Biochemist: The target is an acyltransferase from Prevotellaceae, possibly just one domain of it, and the binder is a 91-residue minibinder.

Target sequence: MRLIGIKIGKNAHIGANVTITMNCVLLTHYLTPHKDGNLTYDTGKLTIGNDVFIGANSVIATPVTIGDNVVIAAGSVVTRNIPSNCLVGGVPARVLRNFVVDK

Starting design: SNDDEDERLIKFLVRSFRQALGDERAAGLILSLFRAVRNRDPRRARRVARRLKRRLRGDPDVFRMVIATALDFADAETLAEARRIFEAVLQ

Predicted structure:
Amino acid sequence: MRLIGIKIGKNAHIGANVTITMNCVLLTHYLTPHKDGNLTYDTGKLTIGNDVFIGANSVIATPVTIGDNVVIAAGSVVTRNIPSNCLVGGVPARVLRNFVVDK
Amino acid sequence: SNDDEDERLIKFLVRSFRQALGDERAAGLILSLFRAVRNRDPRRARRVARRLKRRLRGDPDVFRMVIATALDFADAETLAEARRIFEAVLQ
Repeated sequence: MRLIGIKIGKNAHIGANVTITMNCVLLTHYLTPHKDGNLTYDTGKLTIGNDVFIGANSVIATPVTIGDNVVIAAGSVVTRNIPSNCLVGGVPARVLRNFVVDK
Repeated sequence: SNDDEDERLIKFLVRSFRQALGDERAAGLILSLFRAVRNRDPRRARRVARRLKRRLRGDPDVFRMVIATALDFADAETLAEARRIFEAVLQ
């Protein structure tokens, strides 16, 4: 299986105040294995909203939608869409906490 | 400059952790931790990390996330020492 690096503009939309730290891999394509042993390239759209932090050594392993106000822990592997307003982490990544609305 | 961008990022992250935890004292400790790492103060970083471990004992995944995030503020000269300190605090 071959991992594909970041491609900005065509297959990715990244909002304001997005921090992608060291050694992150963000994929906008993926390989689909089939029962006959063949692989195909499929193109998806990576969308990252505003005010997002992606911790070091994280992998966005498939084109996903990441909302606004999201912190992704270092070393996370993101395989699914991430809602807005949360902390996310792990392999595979999961929501650790939703943000509490301040008064 | 890098210091200005680091401070803006620190404030964003501390606000995010405050919103996640609902805990102003924990947020204050997280701020102190990030600043201690950025300012190359490993003894203070260790002390604050241990206080934060106790404060976040009910949220070990969040504590580990904070520790890993703090390493993003270490420079090349201090990264290895900061990592060793935090590994000791984690276990």

What does the site look like?

Structural biologist: It is a run of strands with adjoining loops. The target displays hydrophobic Phe53, Val71, Leu87 and Phe99, along with charged Asp51, Arg94 and Arg97. The binder faces them with helix 1, helix 4 and the loop before helix 4. Every structure and outcome here reflects a computed view of the interface, with nothing measured in a lab. Each mutant is made from the running best and compared with it, and only an improvement is carried forward.

Biochemist: Take V62A. The binder's Val62, in helix 4, rests against the target's Arg97. Is this mutant predicted to bind more strongly?

Structural biologist: No, it is predicted to bind far more weakly, and it has no reliable placement on the target. Arginine's long aliphatic stem offers a packing surface, and alanine is probably too short to reach it.

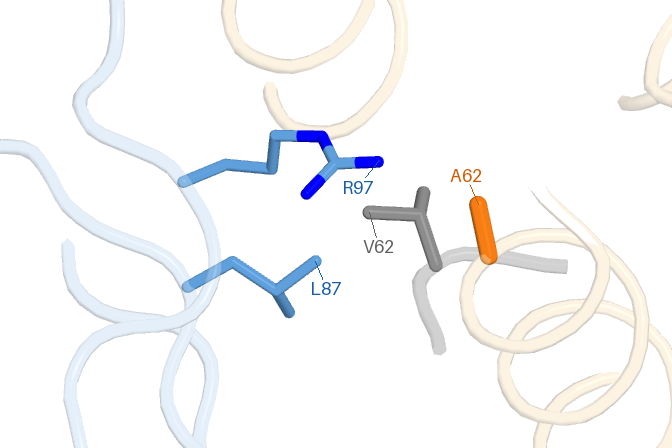
V62A near the target's Leu87 and Arg97, with the old side chain gray, the new one orange and target residues blue. Each close-up shows one of several predicted models, with close polar atoms joined by dashes; the discussion ignores those that don't recur across predictions.

Biochemist: Now L9Q, F12I and M65I together. In helix 1, Leu9 touches the target's Thr19 and Phe53, and Phe12 its Asp51 and Val71. In helix 4, Met65 meets the target's Val71, Ala73 and Leu87. Is this combination neutral for binding?

Structural biologist: No, it is predicted to be highly detrimental, leaving the complex undefined. Glutamine brings polarity to a hydrophobic contact, and both isoleucines branch close to the backbone. Any of these could be responsible.

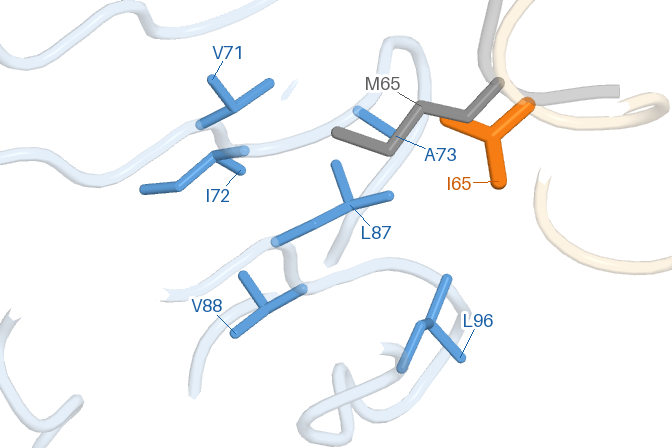
M65I with the target's Val71, Ala73 and Leu87.

Biochemist: In helix 1, Gln19 leans on the target's Phe99 and makes a backbone-to-backbone hydrogen bond with its Val100. Is Q19M, paired with M65L at the same hydrophobic patch as before, likely to strengthen binding?

Structural biologist: No, the prediction is a severe weakening, with no dependable binding mode. Leucine may fit less well than flexible methionine, but the two mutations cannot be separated.

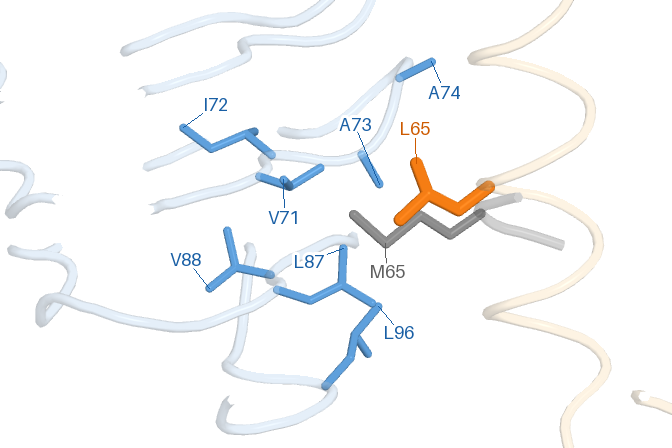
M65L among the target's Val71, Ala73 and Leu87.

Biochemist: Ala20, in helix 1, nestles among the target's Leu87, Arg97 and Phe99. Which way does A20V shift affinity?

Structural biologist: Predicted affinity drops sharply, and the binder's position becomes uncertain. The helix probably lies so close to the target here that valine's extra methyl groups have no room.

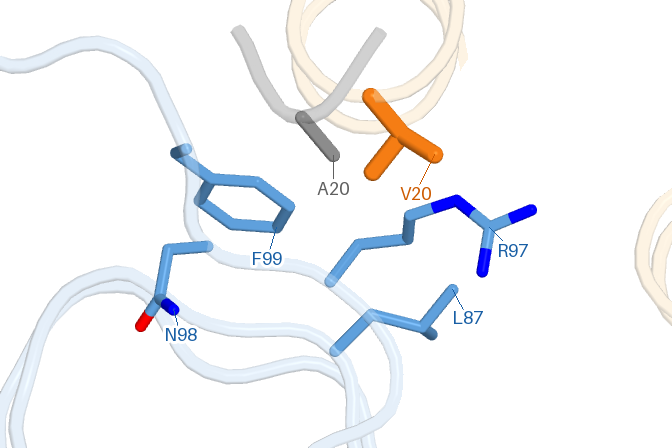
A20V beside the target's Leu87, Arg97 and Phe99.

Biochemist: The binder's loop residue Asp59 forms a salt bridge with the target's Arg97, which Val62 also touches. Does D59E with V62F strengthen binding?

Structural biologist: No, modelled binding gets much weaker, and no convincing complex emerges. Glutamate keeps the charge but moves it outward, while phenylalanine adds considerable bulk. Either might crowd that arginine.

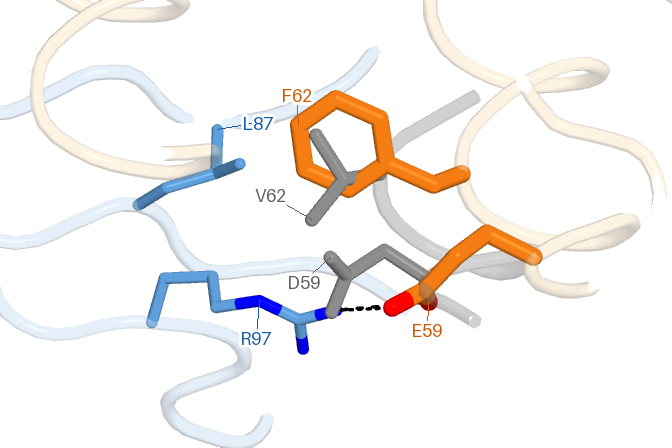
V62F and D59E near the target's Leu87 and Arg97.

Biochemist: Leu13, in helix 1, lies against the target's Phe53 and Val71. What does L13Y do to the interaction?

Structural biologist: It is expected to loosen it greatly, and the binder has no settled orientation. A rigid ring with a polar hydroxyl seems a poor replacement for leucine on this hydrophobic surface.

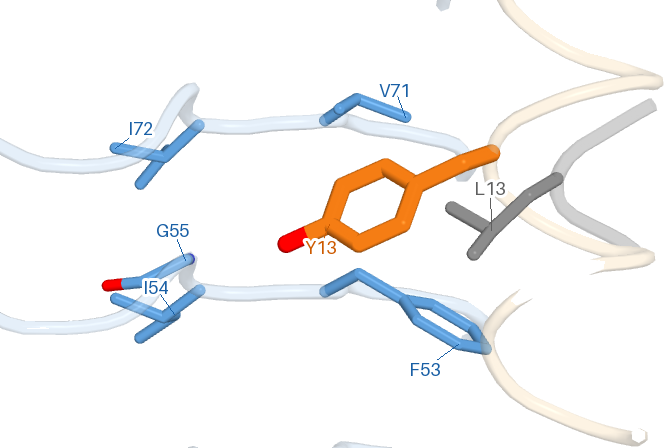
L13Y with the target's Phe53 and Val71.

Biochemist: Next is D59Q, at the loop aspartate paired with the target's Arg97. Is this mutant predicted to bind more strongly?

Structural biologist: Yes, it is predicted to bind far more strongly, and it becomes the running best. Gln59 hydrogen-bonds to Arg97, the binder's Asp61 switches its salt bridge from the target's Arg94 to Arg97, and the binder's Asp72 picks up the target's Phe53. The gain may come from this rearrangement, since trading a salt bridge for a hydrogen bond hardly explains it.

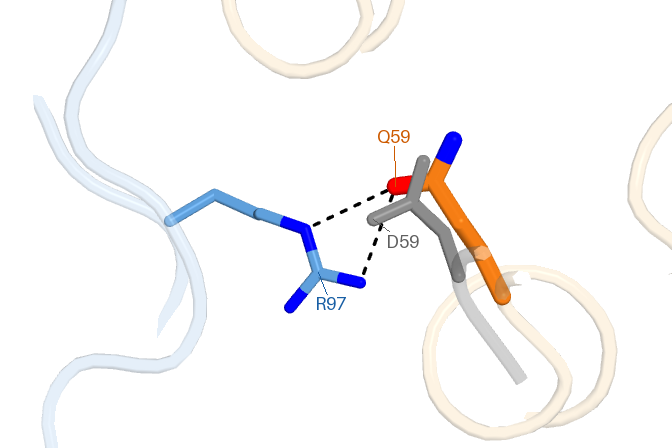
D59Q beside the target's Arg97.

Biochemist: So Asp61, in helix 4, now pairs with the target's Arg97. Is D61E a neutral change?

Structural biologist: No, it is predicted to be detrimental. Glu61 keeps no lasting contact with the target. The charge is the same, so the extra methylene probably carries the carboxylate out of position.

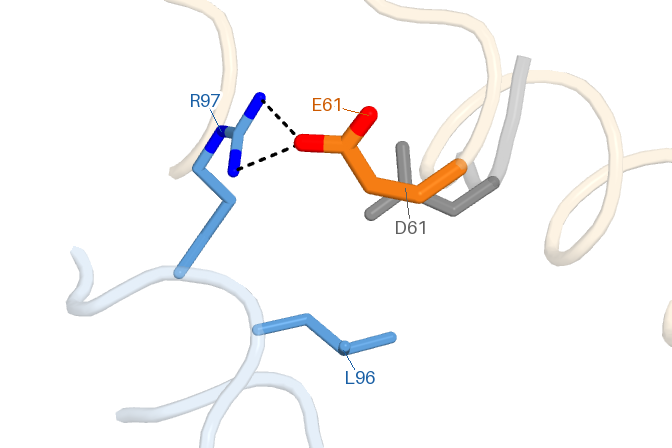
D61E near the target's Leu96 and Arg97.

Biochemist: The binder's Gln19 still touches the target's Phe99 and bonds to the backbone of Val100. Is Q19R likely to strengthen binding?

Structural biologist: Yes, the prediction favors it, and Arg19 joins Gln59 in the running best. Both contacts persist. Arginine's long stem may suit the aromatic ring, but the unchanged contacts do not explain the gain.

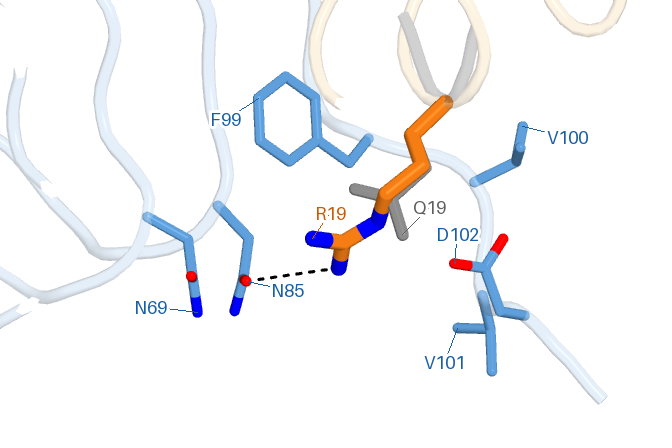
Q19R alongside the target's Phe99, Val100, Val101 and Asp102.

Biochemist: Ser16, in helix 1, touches the target's Phe99. In which direction does S16Q move affinity?

Structural biologist: Steeply downward, by the prediction. Gln16 reaches the target's Val71 as well as Phe99, while the binder's Phe12 loses Val71. A polar amide between hydrophobic side chains may give up water without finding a hydrogen-bond partner.

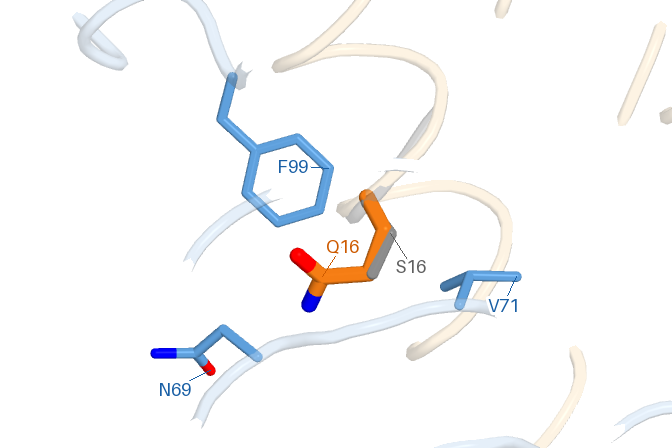
S16Q with the target's Asn69, Val71 and Phe99.

Biochemist: Consider L9Q, R15N and R19F, all in helix 1. Leu9 meets the target's Thr19 and Phe53, Arg15 has no regular partner, and Arg19 holds the target's Phe99 and Val100. Do they strengthen binding?

Structural biologist: No, computed binding is far weaker, and the docking is unresolved. L9Q is a suspect, having appeared in another failed combination, but asparagine also favors helices poorly, and the effect of Phe19 is unknown.

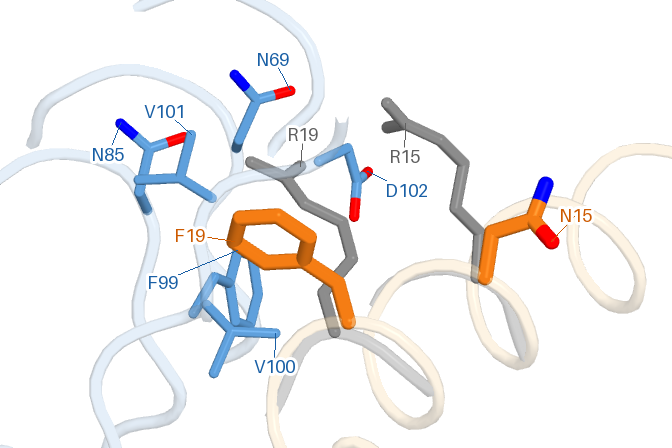
R19F and R15N, overlaid on the earlier design's pose, near the target's Phe99, Val100 and Asp102.

Biochemist: Thr69, in helix 4, sits against the target's Phe53. What does T69M do to the interaction?

Structural biologist: It loosens the modelled interaction considerably, even though Met69 keeps Phe53 and adds the target's Val71. The contacts do not explain this. Perhaps the longer side chain crowds a patch the binder already covers.

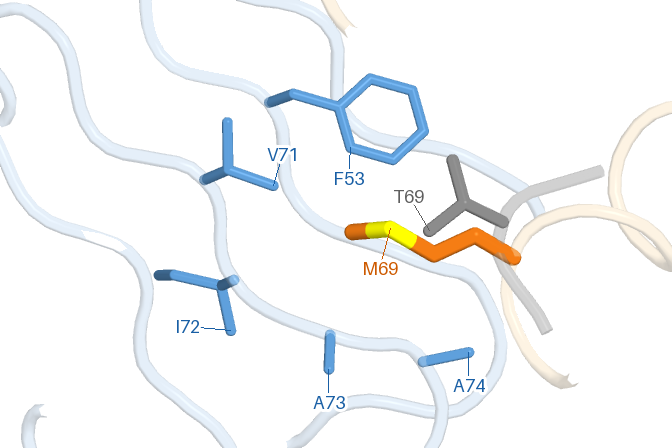
T69M near the target's Phe53, Val71 and Ala73.

Biochemist: Back to the binder's Ser16, against the target's Phe99. Is the S16N mutant predicted to bind more strongly?

Structural biologist: No, much more weakly, and the prediction cannot place it with any assurance. Both amides fare badly here, which suggests that their polarity suits these surroundings poorly.

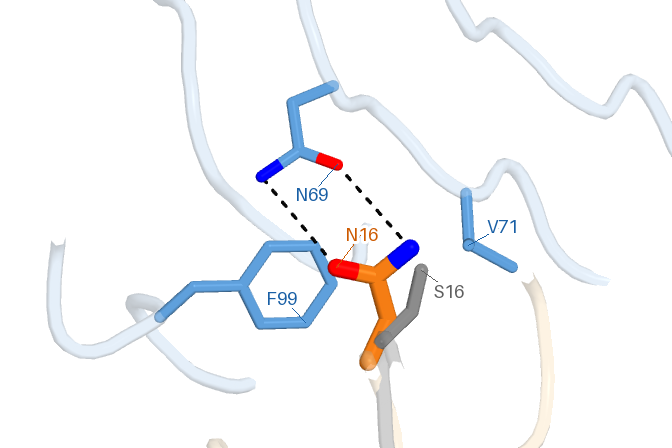
S16N beside the target's Asn69, Val71 and Phe99.

Biochemist: L9M replaces the binder's leucine that touches the target's Thr19 and Phe53. Is that neutral for binding?

Structural biologist: No, it is expected to be very detrimental, with no trustworthy arrangement of the chains. Methionine is hydrophobic too, so leucine's compact, branched shape probably matters.

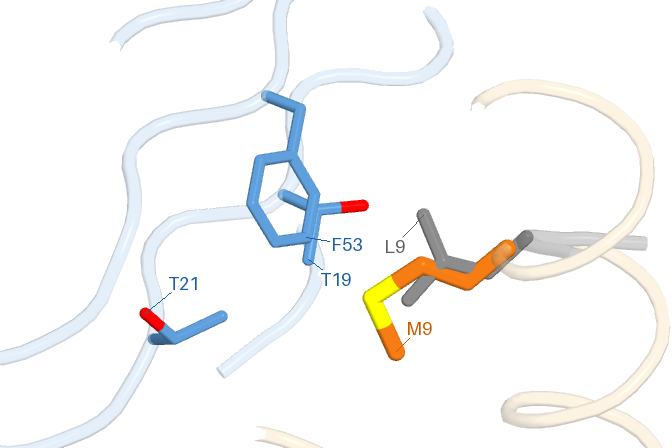
L9M with the target's Thr19, Thr21 and Phe53.

Biochemist: The binder's loop residue Arg57 has no persistent target contact, and its Val62 rests on the target's Arg97. Is R57P with V62I likely to strengthen binding?

Structural biologist: Yes, predicted binding improves, and both enter the running best. Ile62 stays against Arg97, and Pro57 holds no steady contact. Isoleucine may fill the space better without phenylalanine's bulk, or proline may stiffen the loop. Neither can be credited alone.

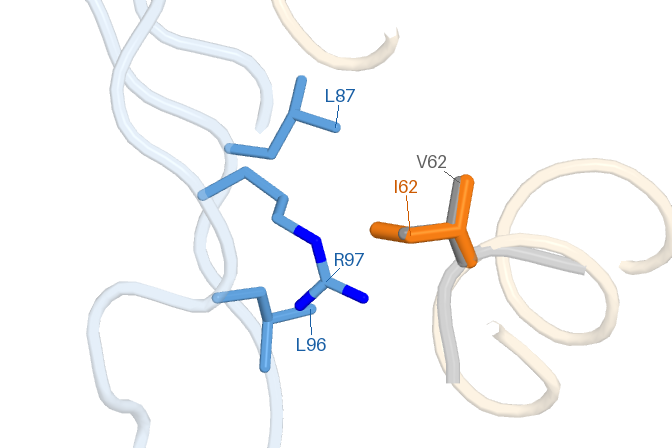
V62I near the target's Leu87, Leu96 and Arg97.

Biochemist: Arg8, in helix 1, lies near the like-charged Arg2 of the target, and the binder's Met65 covers the target's Val71, Ala73 and Leu87. Which way do R8M and M65F shift affinity?

Structural biologist: Far downward in the prediction, which yields no credible complex. Any relief of repulsion is apparently outweighed. Phenylalanine may be too bulky for the patch, though the loss of Arg8 could also matter.

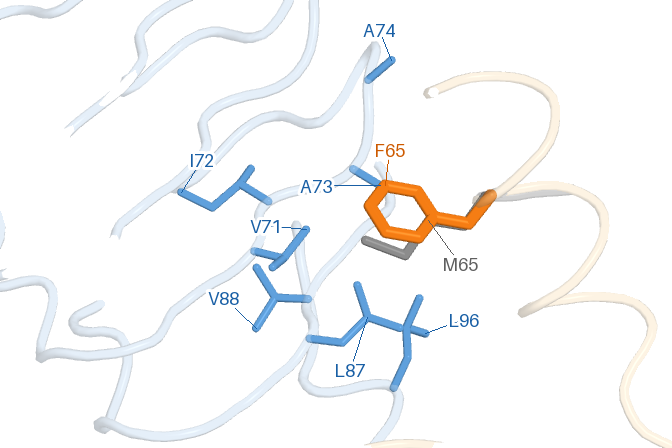
M65F among the target's Val71, Ala73 and Leu87.

Biochemist: Now S16M, Q59D and D72E. The binder's Ser16 touches the target's Phe99, and Gln59 hydrogen-bonds to its Arg97. Asp72, in helix 4, only grazes the target's Thr21, Phe53, Gly55 and Ala56. Does this set strengthen binding?

Structural biologist: Yes, modelled binding is stronger, and all three pass into the running best. Met16 reaches the target's Asn69, Val71 and Phe99, and Asp59 restores the salt bridge with Arg97. Glu72 rests on the target's Phe53 and Ala56 and hydrogen-bonds to the Ala56 backbone. The binder's Arg18 and Arg19 gain hydrogen bonds to the target backbone at Lys103 and Val101, respectively, while its Phe12 loses Val71 and its Thr69 loses Phe53.

Methionine plausibly suits the hydrophobic spot where the amides failed, and glutamate has more reach than aspartate, but no mutation is isolated. Evidently an aspartate at binder position 59 is compatible with a good predicted interface after all.

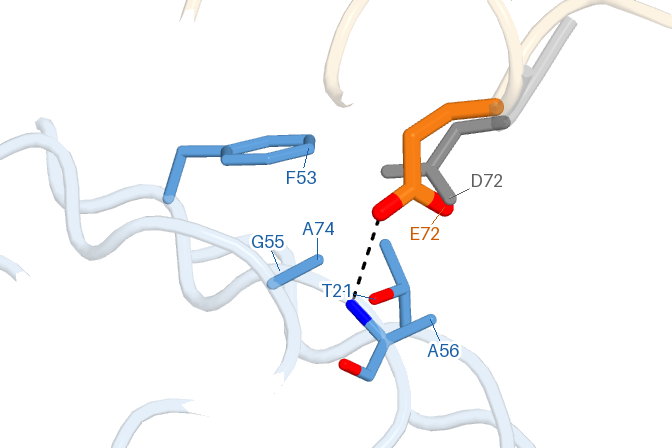
D72E with the target's Thr21, Phe53, Gly55 and Ala56.

Biochemist: The binder's Arg19 now lies along the target's Phe99, Val101, Asp102 and Lys103, bonding to the backbone from Val100 to Asp102. Its Glu72 holds the target's Phe53 and Ala56. What do R19M and E72H do to the interaction?

Structural biologist: They are predicted to loosen it. Met19 keeps only Phe99 and the Val100 bond, His72 touches the target's Thr21 instead, and the binder's Arg18 lets go of Lys103. The binder's Met65 gains the target's Ile72 and its Thr69 regains Phe53, but that seems not to offset the lost hydrogen bonds. Either mutation could be responsible.

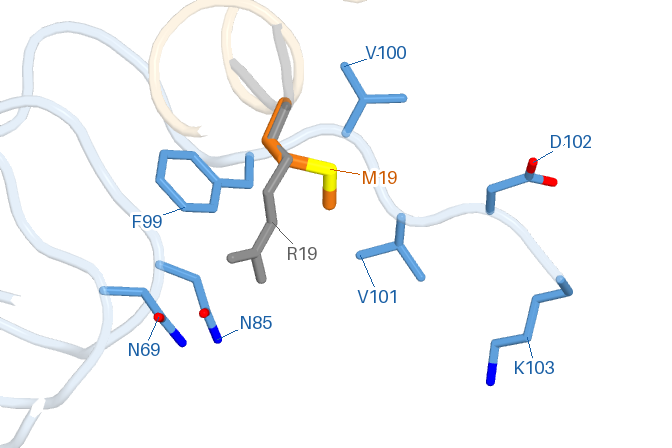
R19M beside the target's loop from Phe99 to Lys103.

Biochemist: In helix 1, Glu5 has no stable target contact, and Phe12 touches the target's Asp51. Is the mutant with E5R and F12W predicted to bind more strongly?

Structural biologist: No, predicted binding is comparable, so the running best stands. Trp12 spreads over the target's Asp51, Val52, Phe53 and Val71, and the binder's Glu72 adds the target's Thr21, but Arg5 sits near the target's Arg2. Extra packing and charge repulsion may cancel, or both may matter little.

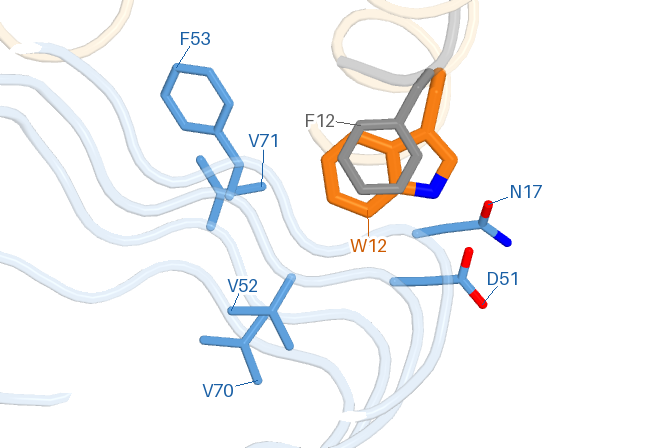
F12W near the target's Asp51, Val52, Phe53 and Val71.

Biochemist: Which design is the best overall?

Structural biologist: The one carrying S16M, Q19R, R57P, V62I and D72E, with Asp59 back as it began. It is predicted to bind far better than the start, with a confidently modelled interface.

Final design: SNDDEDERLIKFLVRMFRRALGDERAAGLILSLFRAVRNRDPRRARRVARRLKRRLPGDPDIFRMVIATALEFADAETLAEARRIFEAVLQ

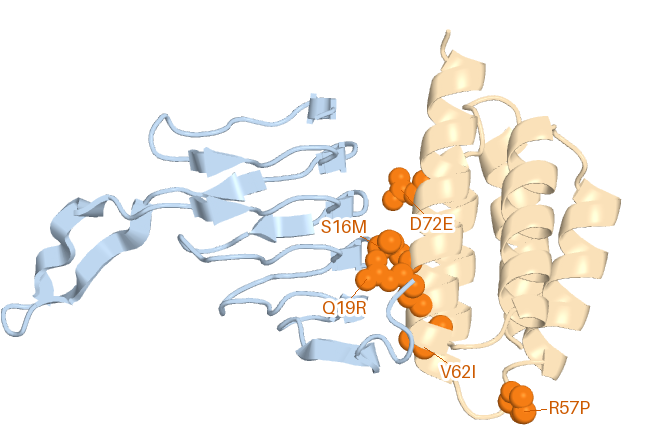
The final complex, with the target pale blue, the binder pale orange and side chains that differ from the start as orange spheres.

Biochemist: What does this target want from a binder?

Structural biologist: The predictions favor closely fitted hydrophobic side chains across the target's Phe53, Val71, Leu87 and Phe99. The binder supplies Leu9, Leu13, Met16, Phe17 and a small Ala20 from helix 1, with Ile62 and Met65 from helix 4. The support for Met16, Ile62 and Met65 comes from combined mutations, and Phe17 is never varied.

Around that core, they favor a short acid at binder position 61 and aspartate or glutamine at 59, facing the target's Arg94 and Arg97. They favor Arg19 along the target's C-terminal loop and, less certainly, Glu72 reaching the backbone of the target's Ala56.

On the binder, the predictions argue against amides at 16, valine at 20, tyrosine at 13, alanine at 62, glutamate at 61 and methionine at 9 or 69. Shape appears to count as much as chemistry here, and a side chain that touches more of the target can still lower predicted affinity.